Engineer: The target is an iron-containing redox enzyme family protein from Sessilibacter corallicola, possibly just one domain of it: MAETAFIDELNVLVKNRWESIYKGAFFTYIGENQMDKDLYASFMYELYHYTRHNSINQAVAANATSPEDRGLLKFAYKHALEELGHENMVLADLKRVGVDPDVVVESLPLPPTNALTAFIYQTALNQGAKARLGYSFWAEDCYGYIDGLLTKIRTDLQLVDKDMSFFVAHSTIDEKHSEEVEEAIAGFVHTKEEMQAVAQVADTTLYLTGKLLDESLSRYLSGWSPKYLSSVDKAA

The starting binder is a nanobody, numbered sequentially rather than by an antibody scheme: EVQLQASGGGLVQAGGSLRLSCAASRSIADLYQTGWYRQAPGKQRELVASISSSGKTNYPDSVKGRFAISRDNAENTVYLQMNSLKPEDTAVYYCNTLTFPFRSFWGQGTQVTVSS

A model of the two together, with the target as the first chain:
């Protein structure tokens, strides 16, 4: 069916983008070097900054969606609610390695992170929940692509699953959410124009995610460090 | 694809030694890193030792000074020498490798039991 063929095309597009990302500076560096806490914090700052918008930009997408697309609206409302507050897991994970979470909250995102956030908001506002499915498509199904990154984090920082709550929570929930995204695409994305928009959103958002990883490495290599708590016991 | 075969587990008295082996189905010289993890009943899987392609090693404090990881590129095998074993080292031990283009692969576990 045409919907199945389009999902297959999206899978190829996402796979090809990930292969390009793996050849970028961030993944090349961590393939050749051990990750320390400063590099971990550098990219986790950016993870906080874009994920803190996911609930709200999904709600914006619902607002811009035709009321006749009730199933798509139900999808958008459900996912907006389920994503609310997930960025707090990123802050908790950073605090477990001694980073001051208040400084993370007050920090400014890097330019690619700002661009990603702005692109998702404009997609949500101007094209609604259909086009935004492109972002959800790879984001809800990324664990096969980041398993190596998670292995590096565990190995190099000697972390266990309780120290990585953001990634662990999303690894089990994302299978159900990935199925819901594919069902929404099959049910609501039909015209060539709609399919092109979904594919472009998937590619652009994943491209910018790769760029924020590369920029977080650049920041780290310039001598950046996060602010660490002066006494972890007292900061509790 | 990388297949990993872990072996060398067994029963040993406290204070004893064991050597674990992890044989890889392809050259380990091209792997980003190889490591050993362990999982005791009711606990999370935790890192025990890792070795990078450049030979850098990493150990948690709980095993540092007692365990040593090494590799033999000619045999495509990574070893974990475990000395001064304690009952708390009792676990299933797993080897893991990280390959290009950044994929993680796990071997089957091998049981280590340390009796008092």
């Amino acid at each position: 069916m045409a919907e199945t063929a389009f999902i297959d095309e999206l899978n190829v597009l996402v796979k090809n983008r990930w292969e390009s990302i793996y050849k970028g500076a961030f993944f090349t560096y961590i393939g050749e070097n051990q990750m320390d806490k400063d590099l971990y914090a550098s990219f986790m700052y950016e993870l906080y900054h874009y994920t803190r918008h996911n609930s709200i930009n999904q709600a914006v997408a619902a607002n811009a969606t035709s009321p006749e697309d009730r199933g798509l609206l139900k999808f958008a409302y459900k996912h907006a609610l389920e994503e609310l507050g997930h960025e707090n897991m990123v802050l908790a994970d950073l605090k477990r390695v001694g980073v001051d979470p208040d400084v993370v909250v007050e920090s400014l995102p890097l330019p690619p992170t700002n661009a990603l956030t702005a692109f998702i908001y404009q997609t949500a506002l101007n094209q609604g929940a259909k086009a935004r499915l492109g972002y959800s498509f790879w984001a809800e199904d990324c664990y096969g692509y980041i398993d190596g990154l998670l292995t590096k984090i565990r190995t190099d920082l000697q972390l266990v699953d309780k120290d990585m709550s953001f990634f662990v929570a999303h690894s089990t929930i994302d299978e159900k959410h990935s199925e819901e995204v594919e069902e929404a695409i099959a049910g609501f994305v039909h015209t060539k124009e709609e399919m092109q928009a979904v594919a472009q959103v998937a590619d652009t958002t994943l491209y910018l995610t790769g760029k924020l990883l590369d920029e977080s490495l650049s920041r780290y290599l310039s001598g950046w460090s996060p602010k660490y708590l002066s006494s972890v016991d007292k900061a509790a | 694809e990388v297949q990993l075969q872990a072996s060398g587990g067994g029963l040993v008295q406290a204070g004893g030694s064991l050597r674990l082996s992890c044989a890889a189905s392809r050259s380990i010289a091209d792997l980003y890193q190889t490591g050993w993890y362990r999982q005791a009943p009711g606990k999370q899987r935790e890192l025990v030792a890792s070795i990078s392609s450049s030979g850098k090693t990493n150990y948690p404090d709980s095993v540092k000074g007692r365990f040593a990881i090494s590799r033999d590129n000619a045999e495509n095998t990574v070893y974990l020498q475990m000395n001064s074993l304690k009952p708390e080292d009792t676990a299933v031990y797993y080897c893991n490798t990280l390959t290009f283009p950044f994929r993680s692969f796990w071997g089957q576990g091998t049981q280590v039991t340390v009796s008092s």

Where does it sit?

Analyst: On a mostly helical surface. The binder's CDR3 lies against target Tyr22, Phe27, Ile30 and Gly31 and the helix bearing Gly148, Thr151 and Lys152. Its CDR2 and framework reach target Thr155 and the loop around Gln158. Every structure and change in binding here is predicted, not measured.

Engineer: Would N96S/F102W be a gain or a loss for binding?

Analyst: A predicted gain, so it becomes the reference, the design to beat. In CDR3, Asn96 only grazes target Thr151, and Ser96 has no lasting contact. Trp102 keeps most of the phenylalanine's packing, trades target Leu149 for Lys152, and adds a backbone-to-backbone hydrogen bond with Gly148. That bond may help, but the mutations arrive together, so neither can take the credit.

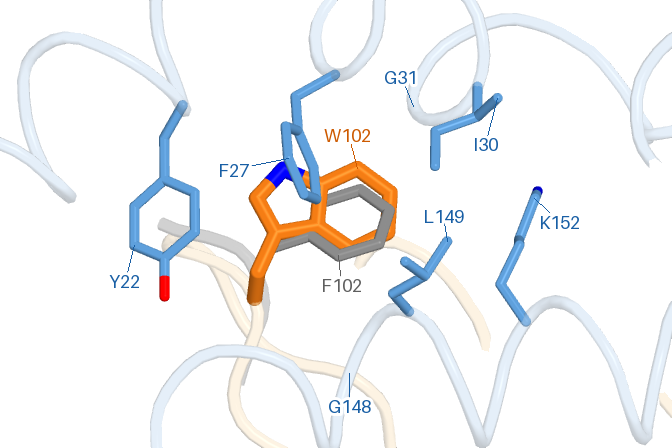
F102W beside target Tyr22, Phe27, Ile30, Gly31, Gly148, Leu149 and Lys152, with the old side chain gray, the new one orange and target residues blue. Throughout, dashed lines are the polar contacts of just the one model drawn; the text counts only contacts that most of the models share.

Engineer: L98I/P101N: keep or toss?

Analyst: Keep; predicted binding improves, and this is the new reference. Both lie in CDR3. Like the leucine, Ile98 packs against target Gly148 and Lys152, and it adds Thr151. Pro101 rests on target Tyr22, whereas Asn101 hardly reaches it. Branching near the backbone may fit the helix better, or losing proline may relax the loop.

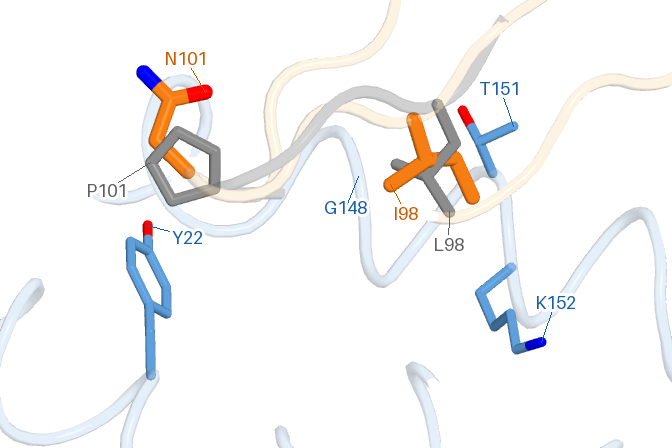
L98I/P101N with target Tyr22, Gly148, Thr151 and Lys152.

Engineer: True or false: with W102M, the binder no longer binds as well as the reference.

Analyst: False; it is predicted to bind better, and Met102 carries forward. It gives up target Ile30, Gly31 and Lys152, but holds Tyr22, Phe27, Gly148 and Leu149, and its backbone now bonds to Asp147 as well as Gly148. The pose shifts: the binder's Tyr32, in CDR1, gains packing on target Phe27 and Ile30 and a hydrogen bond to the Phe27 backbone. Binder Leu47 leaves target Thr155, and binder Ser104 stops packing on Asp147. I infer that slim, flexible methionine fills the hydrophobic patch while leaving room for the tyrosine.

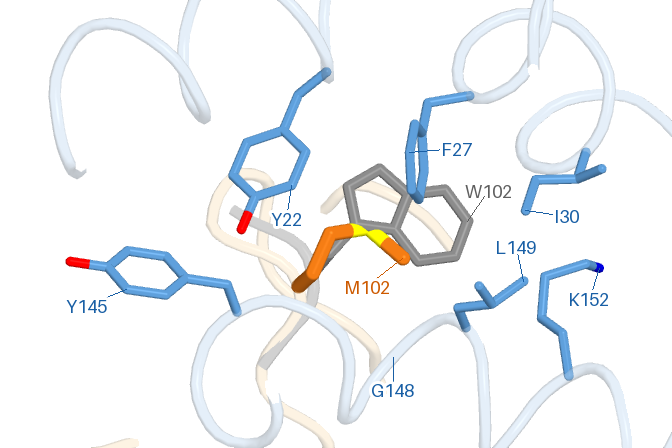
W102M among target Tyr22, Phe27, Ile30, Tyr145, Gly148, Leu149 and Lys152.

Engineer: Where does I98D stand relative to the reference?

Analyst: Far behind in the predictions. Isoleucine covers target Gly148, Thr151 and Lys152, but with aspartate the binder finds no reliable placement. Burying a charge there probably costs more than the nearby lysine can repay.

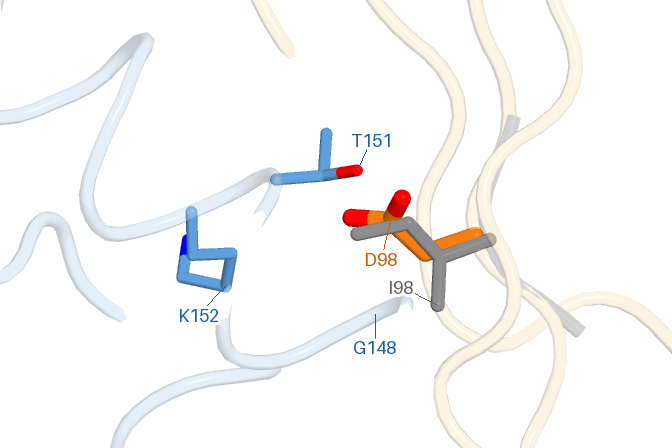
I98D overlaid on the reference pose, with target Gly148, Thr151 and Lys152.

Engineer: Evaluate the effect of N101T on affinity.

Analyst: No discernible effect on computed affinity, so Asn101 stays. Both side chains merely brush target Tyr22, Gly144 and Tyr145, which suggests that either small polar residue will do at this edge.

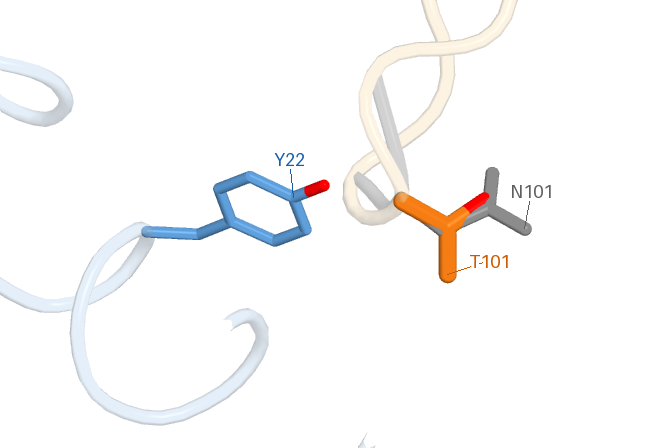
N101T next to target Tyr22.

Engineer: Is S52D/I98L a gain or a loss?

Analyst: A large predicted loss, with no dependable pose. In the reference, CDR2's Ser52 packs against target Glu32 and hydrogen-bonds to it, so aspartate would bring two negative charges together. Leucine may also forfeit isoleucine's contact with target Thr151. The starting design docks with Leu98, so I suspect the aspartate more, though this pair cannot settle it.

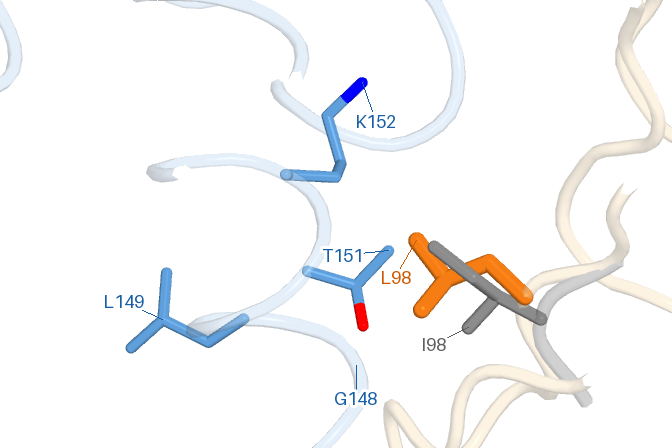
I98L superimposed on the reference pose, with target Gly148, Leu149, Thr151 and Lys152.

Engineer: Do we keep or toss T34V/M102W?

Analyst: Toss; modelled binding worsens sharply. Binder position 34, in CDR1, makes no stable target contact as either residue. Trp102 takes up target Ile30 and Gly31 but loses Leu149 and the backbone bond to Asp147. Meanwhile, binder Tyr32 loses its packing on target Phe27 and Ile30 and its bond to the Gly31 backbone. The large ring seems to crowd it out, although valine could add a cost within the nanobody.

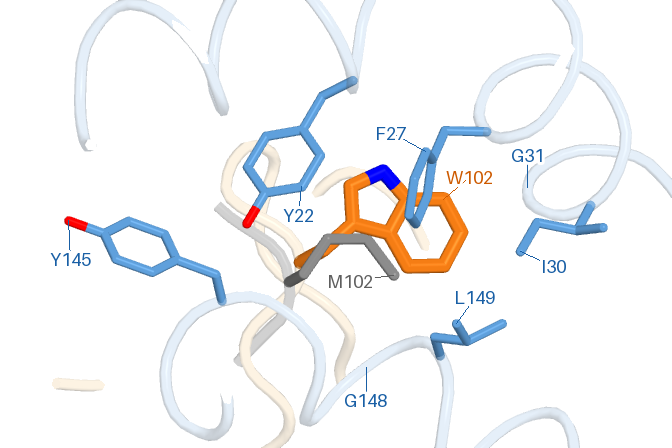
M102W against target Tyr22, Phe27, Ile30, Gly31, Tyr145, Gly148 and Leu149.

Engineer: True or false: S96N/M102W binds less well than the reference.

Analyst: True, it is expected to bind less well. Asn96 again just skims target Thr151. Trp102 touches more target residues than methionine, adding Ile30, Gly31 and Lys152, yet loses the Asp147 backbone bond. Binder Tyr32 sheds the same contacts as in the previous design. It bonds to the target's Thr28 backbone instead, and binder Ser104 regains packing on Asp147, but these apparently do not compensate. One residue's extra contacts can come at a neighbor's expense.

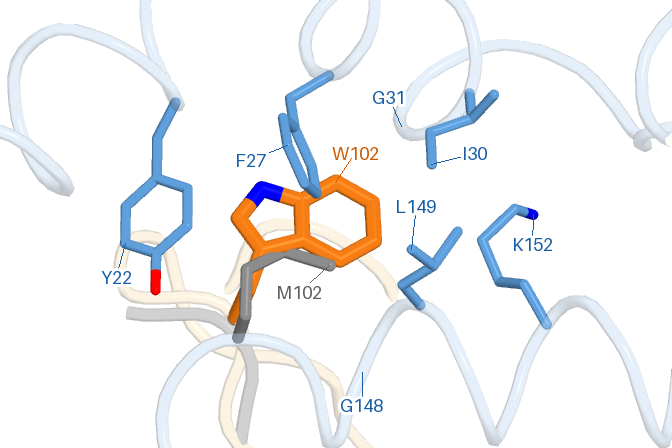
M102W with target Tyr22, Phe27, Ile30, Gly31, Gly148, Leu149 and Lys152.

Engineer: How does S54R/N58L compare with the reference?

Analyst: It falls behind in predicted binding. In CDR2, Ser54 hydrogen-bonds to target Glu32, and Asn58 bonds to that residue's backbone. Arg54 scarcely meets the glutamate despite its opposite charge, and Leu58 packs on target Glu32 and Asn33 without bonding. Binder Ser52 also loses Glu32, and framework Leu47 loses target Gln34. Packing looks like a poor substitute for this hydrogen-bond network.

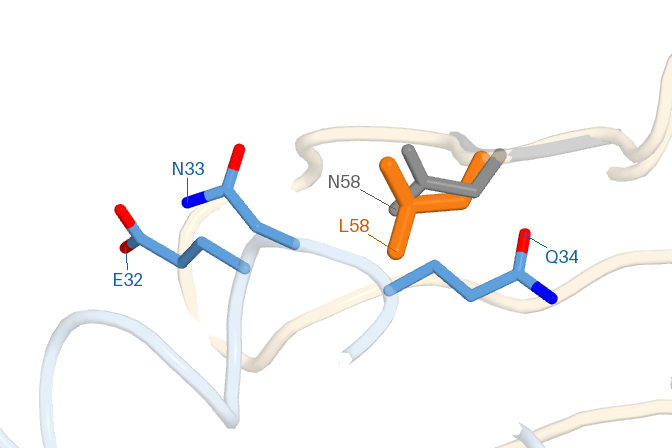
N58L beside target Glu32, Asn33 and Gln34.

Engineer: What does S52D/N101Q do to affinity?

Analyst: Predicted affinity drops steeply. Gln101 gains a hydrogen bond to target Tyr22 involving the backbone, but Asp52 puts a negative charge close to target Glu32, where serine had bonded. Binder Ser54 and Asn58 lose their bonds to that glutamate, and binder Gln33 loses its bond to target Lys152. Repulsion is the likely cause, consistent with the earlier Asp52 design, though neither tests it alone.

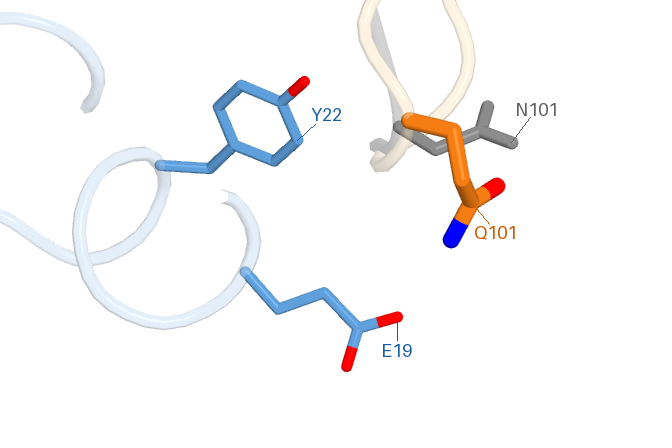
N101Q near target Glu19 and Tyr22.

Engineer: Would S52R/S54D be a gain or a loss?

Analyst: A heavy computed loss, and no credible pose emerges. Both serines that bond to target Glu32 are gone. Arginine offers the complementary charge but may be too long for the space, while Asp54 could repel the glutamate. Without a pose, both explanations remain guesses.

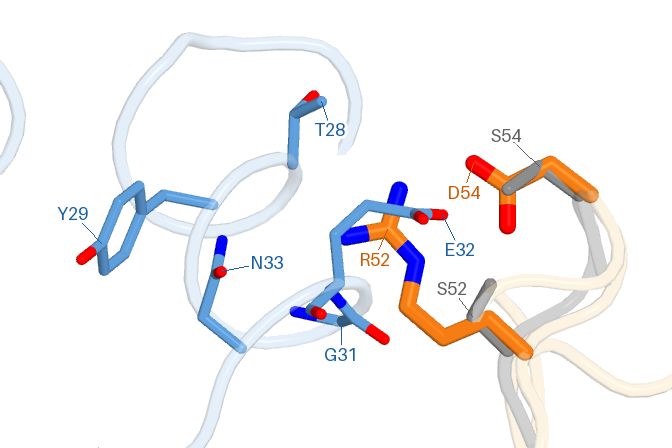
S52R/S54D laid onto the reference pose, with target Thr28, Tyr29, Gly31, Glu32 and Asn33.

Engineer: I98A: keep or toss?

Analyst: Toss; binding is predicted to be much worse, and the binder's placement becomes uncertain. Alanine is presumably too short to cover target Gly148, Thr151 and Lys152 as isoleucine does. Since it adds no charge, this suggests that position 98 needs hydrophobic bulk, and that the aspartate suffered from lacking it too.

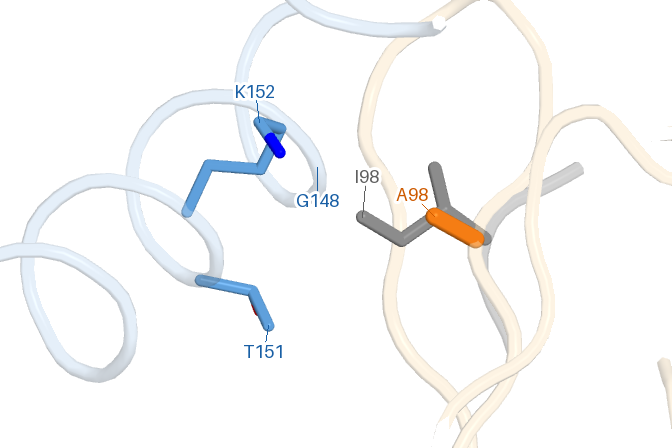
I98A overlaid on the reference pose, with target Gly148, Thr151 and Lys152.

Engineer: True or false: S54K/M102F weakens binding relative to the reference.

Analyst: True, and the predicted decline is large. Lys54 leans on target Glu32 without serine's hydrogen bond. Phe102 picks up target Ile30 and Gly31 but drops Leu149 and the Asp147 backbone bond. Binder Asn101 gains packing on target Tyr22, while binder Tyr32 loses its hold on Phe27 and Ile30. That echoes tryptophan's apparent crowding, though the lysine may share the blame.

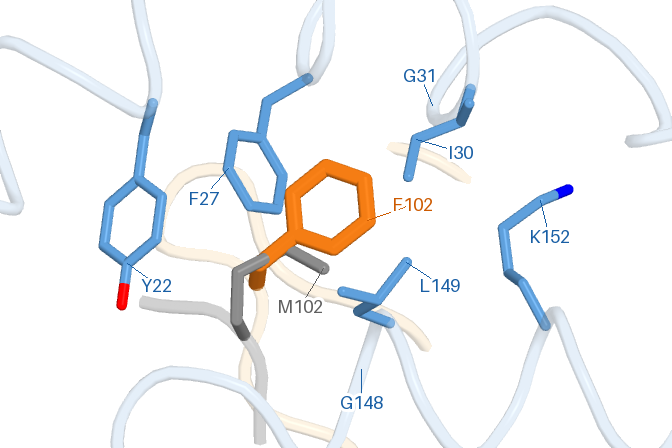
M102F among target Tyr22, Phe27, Ile30, Gly31, Gly148, Leu149 and Lys152.

Engineer: Where does S52N/Y59F stand against the reference?

Analyst: Far behind, as modelled. Asn52 bonds to the backbones of target Gly31 and Glu32 and packs on Gly31, while binder Ser54 loses its bond to Glu32. Phe59, in CDR2, lacks even tyrosine's faint contact with target Gln34, which binder Leu47 also leaves. Binder Tyr32 trades packing on target Phe27 for Lys152 and an Ile30 backbone bond, and binder Asn101 settles against Tyr22. Even a modestly larger neutral residue at 52 may disturb the fit, but its effect is not isolated.

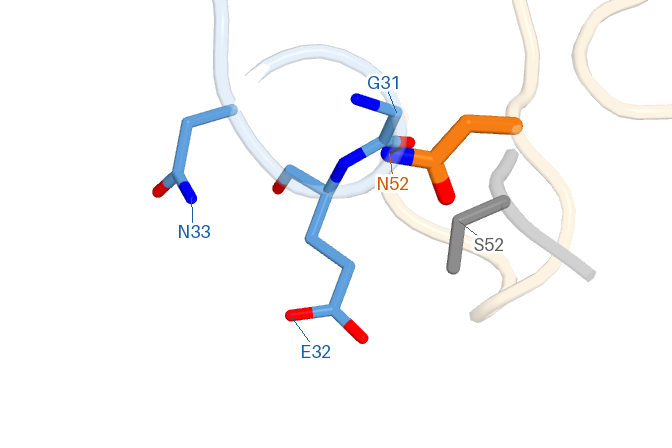
S52N beside target Gly31, Glu32 and Asn33.

Engineer: Evaluate the effect of Y59S on affinity.

Analyst: Computed affinity is about the same, so the reference keeps Tyr59. Tyrosine and serine both make only glancing contact with target Gln34. The ring appears dispensable, which points toward Asn52 as the previous design's main problem.

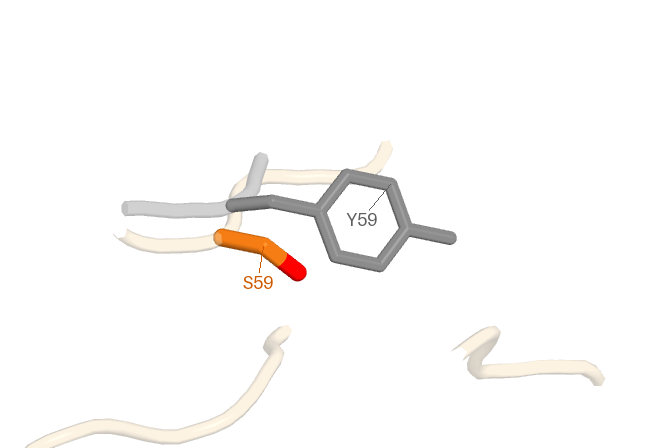
Y59S, with no target residue near enough to be drawn.

Engineer: Is N58K/R103L a gain or a loss?

Analyst: A large predicted loss. Lys58 retains the bond to the target's Glu32 backbone and adds packing on Asn33, although binder Leu47 loses target Gln34. In CDR3, Arg103 and Leu103 both just graze target Gly144, Asp147 and Gly148. These contacts do not explain so large a drop. Removing a positive charge near Asp147 might contribute.

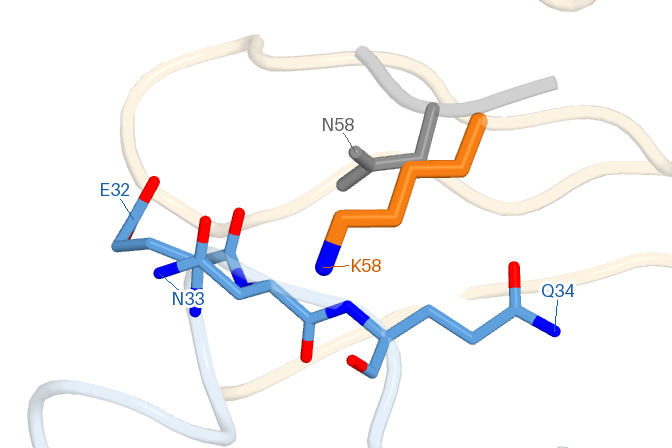
N58K with target Glu32, Asn33 and Gln34.

Engineer: Which design is best overall?

Analyst: The one with N96S/L98I/P101N/F102M, predicted to bind far better than the start, with a confidently modelled interface: EVQLQASGGGLVQAGGSLRLSCAASRSIADLYQTGWYRQAPGKQRELVASISSSGKTNYPDSVKGRFAISRDNAENTVYLQMNSLKPEDTAVYYCSTITFNMRSFWGQGTQVTVSS

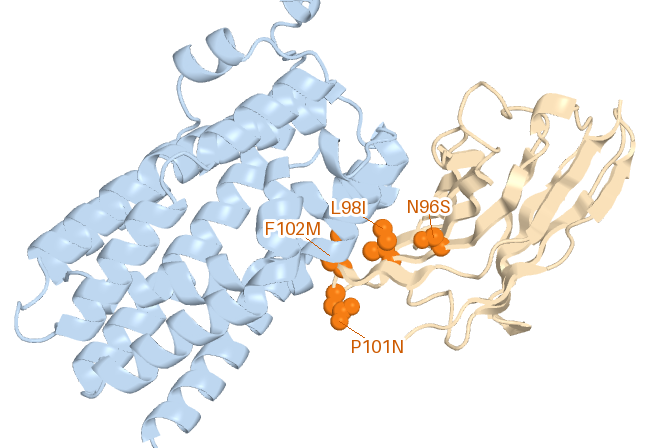
The whole final complex, with the target pale blue, the binder pale orange and side chains that differ from the start as orange spheres.

Engineer: What does this target want from a binder?

Analyst: The predictions favor a hydrophobic center with precisely placed polar contacts around it. Binder position 98 needs a substantial nonpolar side chain, here isoleucine, over target Gly148, Thr151 and Lys152. At 102 they favor methionine, which lies against target Tyr22, Phe27 and Leu149 and seems to leave room for binder Tyr32 on Phe27 and Ile30.

Around target Glu32, they favor the binder's small hydrogen-bond donors Ser52, Ser54 and Asn58, although these only ever change alongside another mutation. Binder Gln33 and Ser104 add bonds to target Lys152 and Thr151, respectively, and framework Tyr37 and Trp106 rest on target Thr155. Binder position 59 tolerates serine, and 101 tolerates threonine.

For predicted binding, avoid aspartate or alanine at 98, aromatic rings at 102, and acidic or bulky replacements facing target Glu32, even positively charged ones.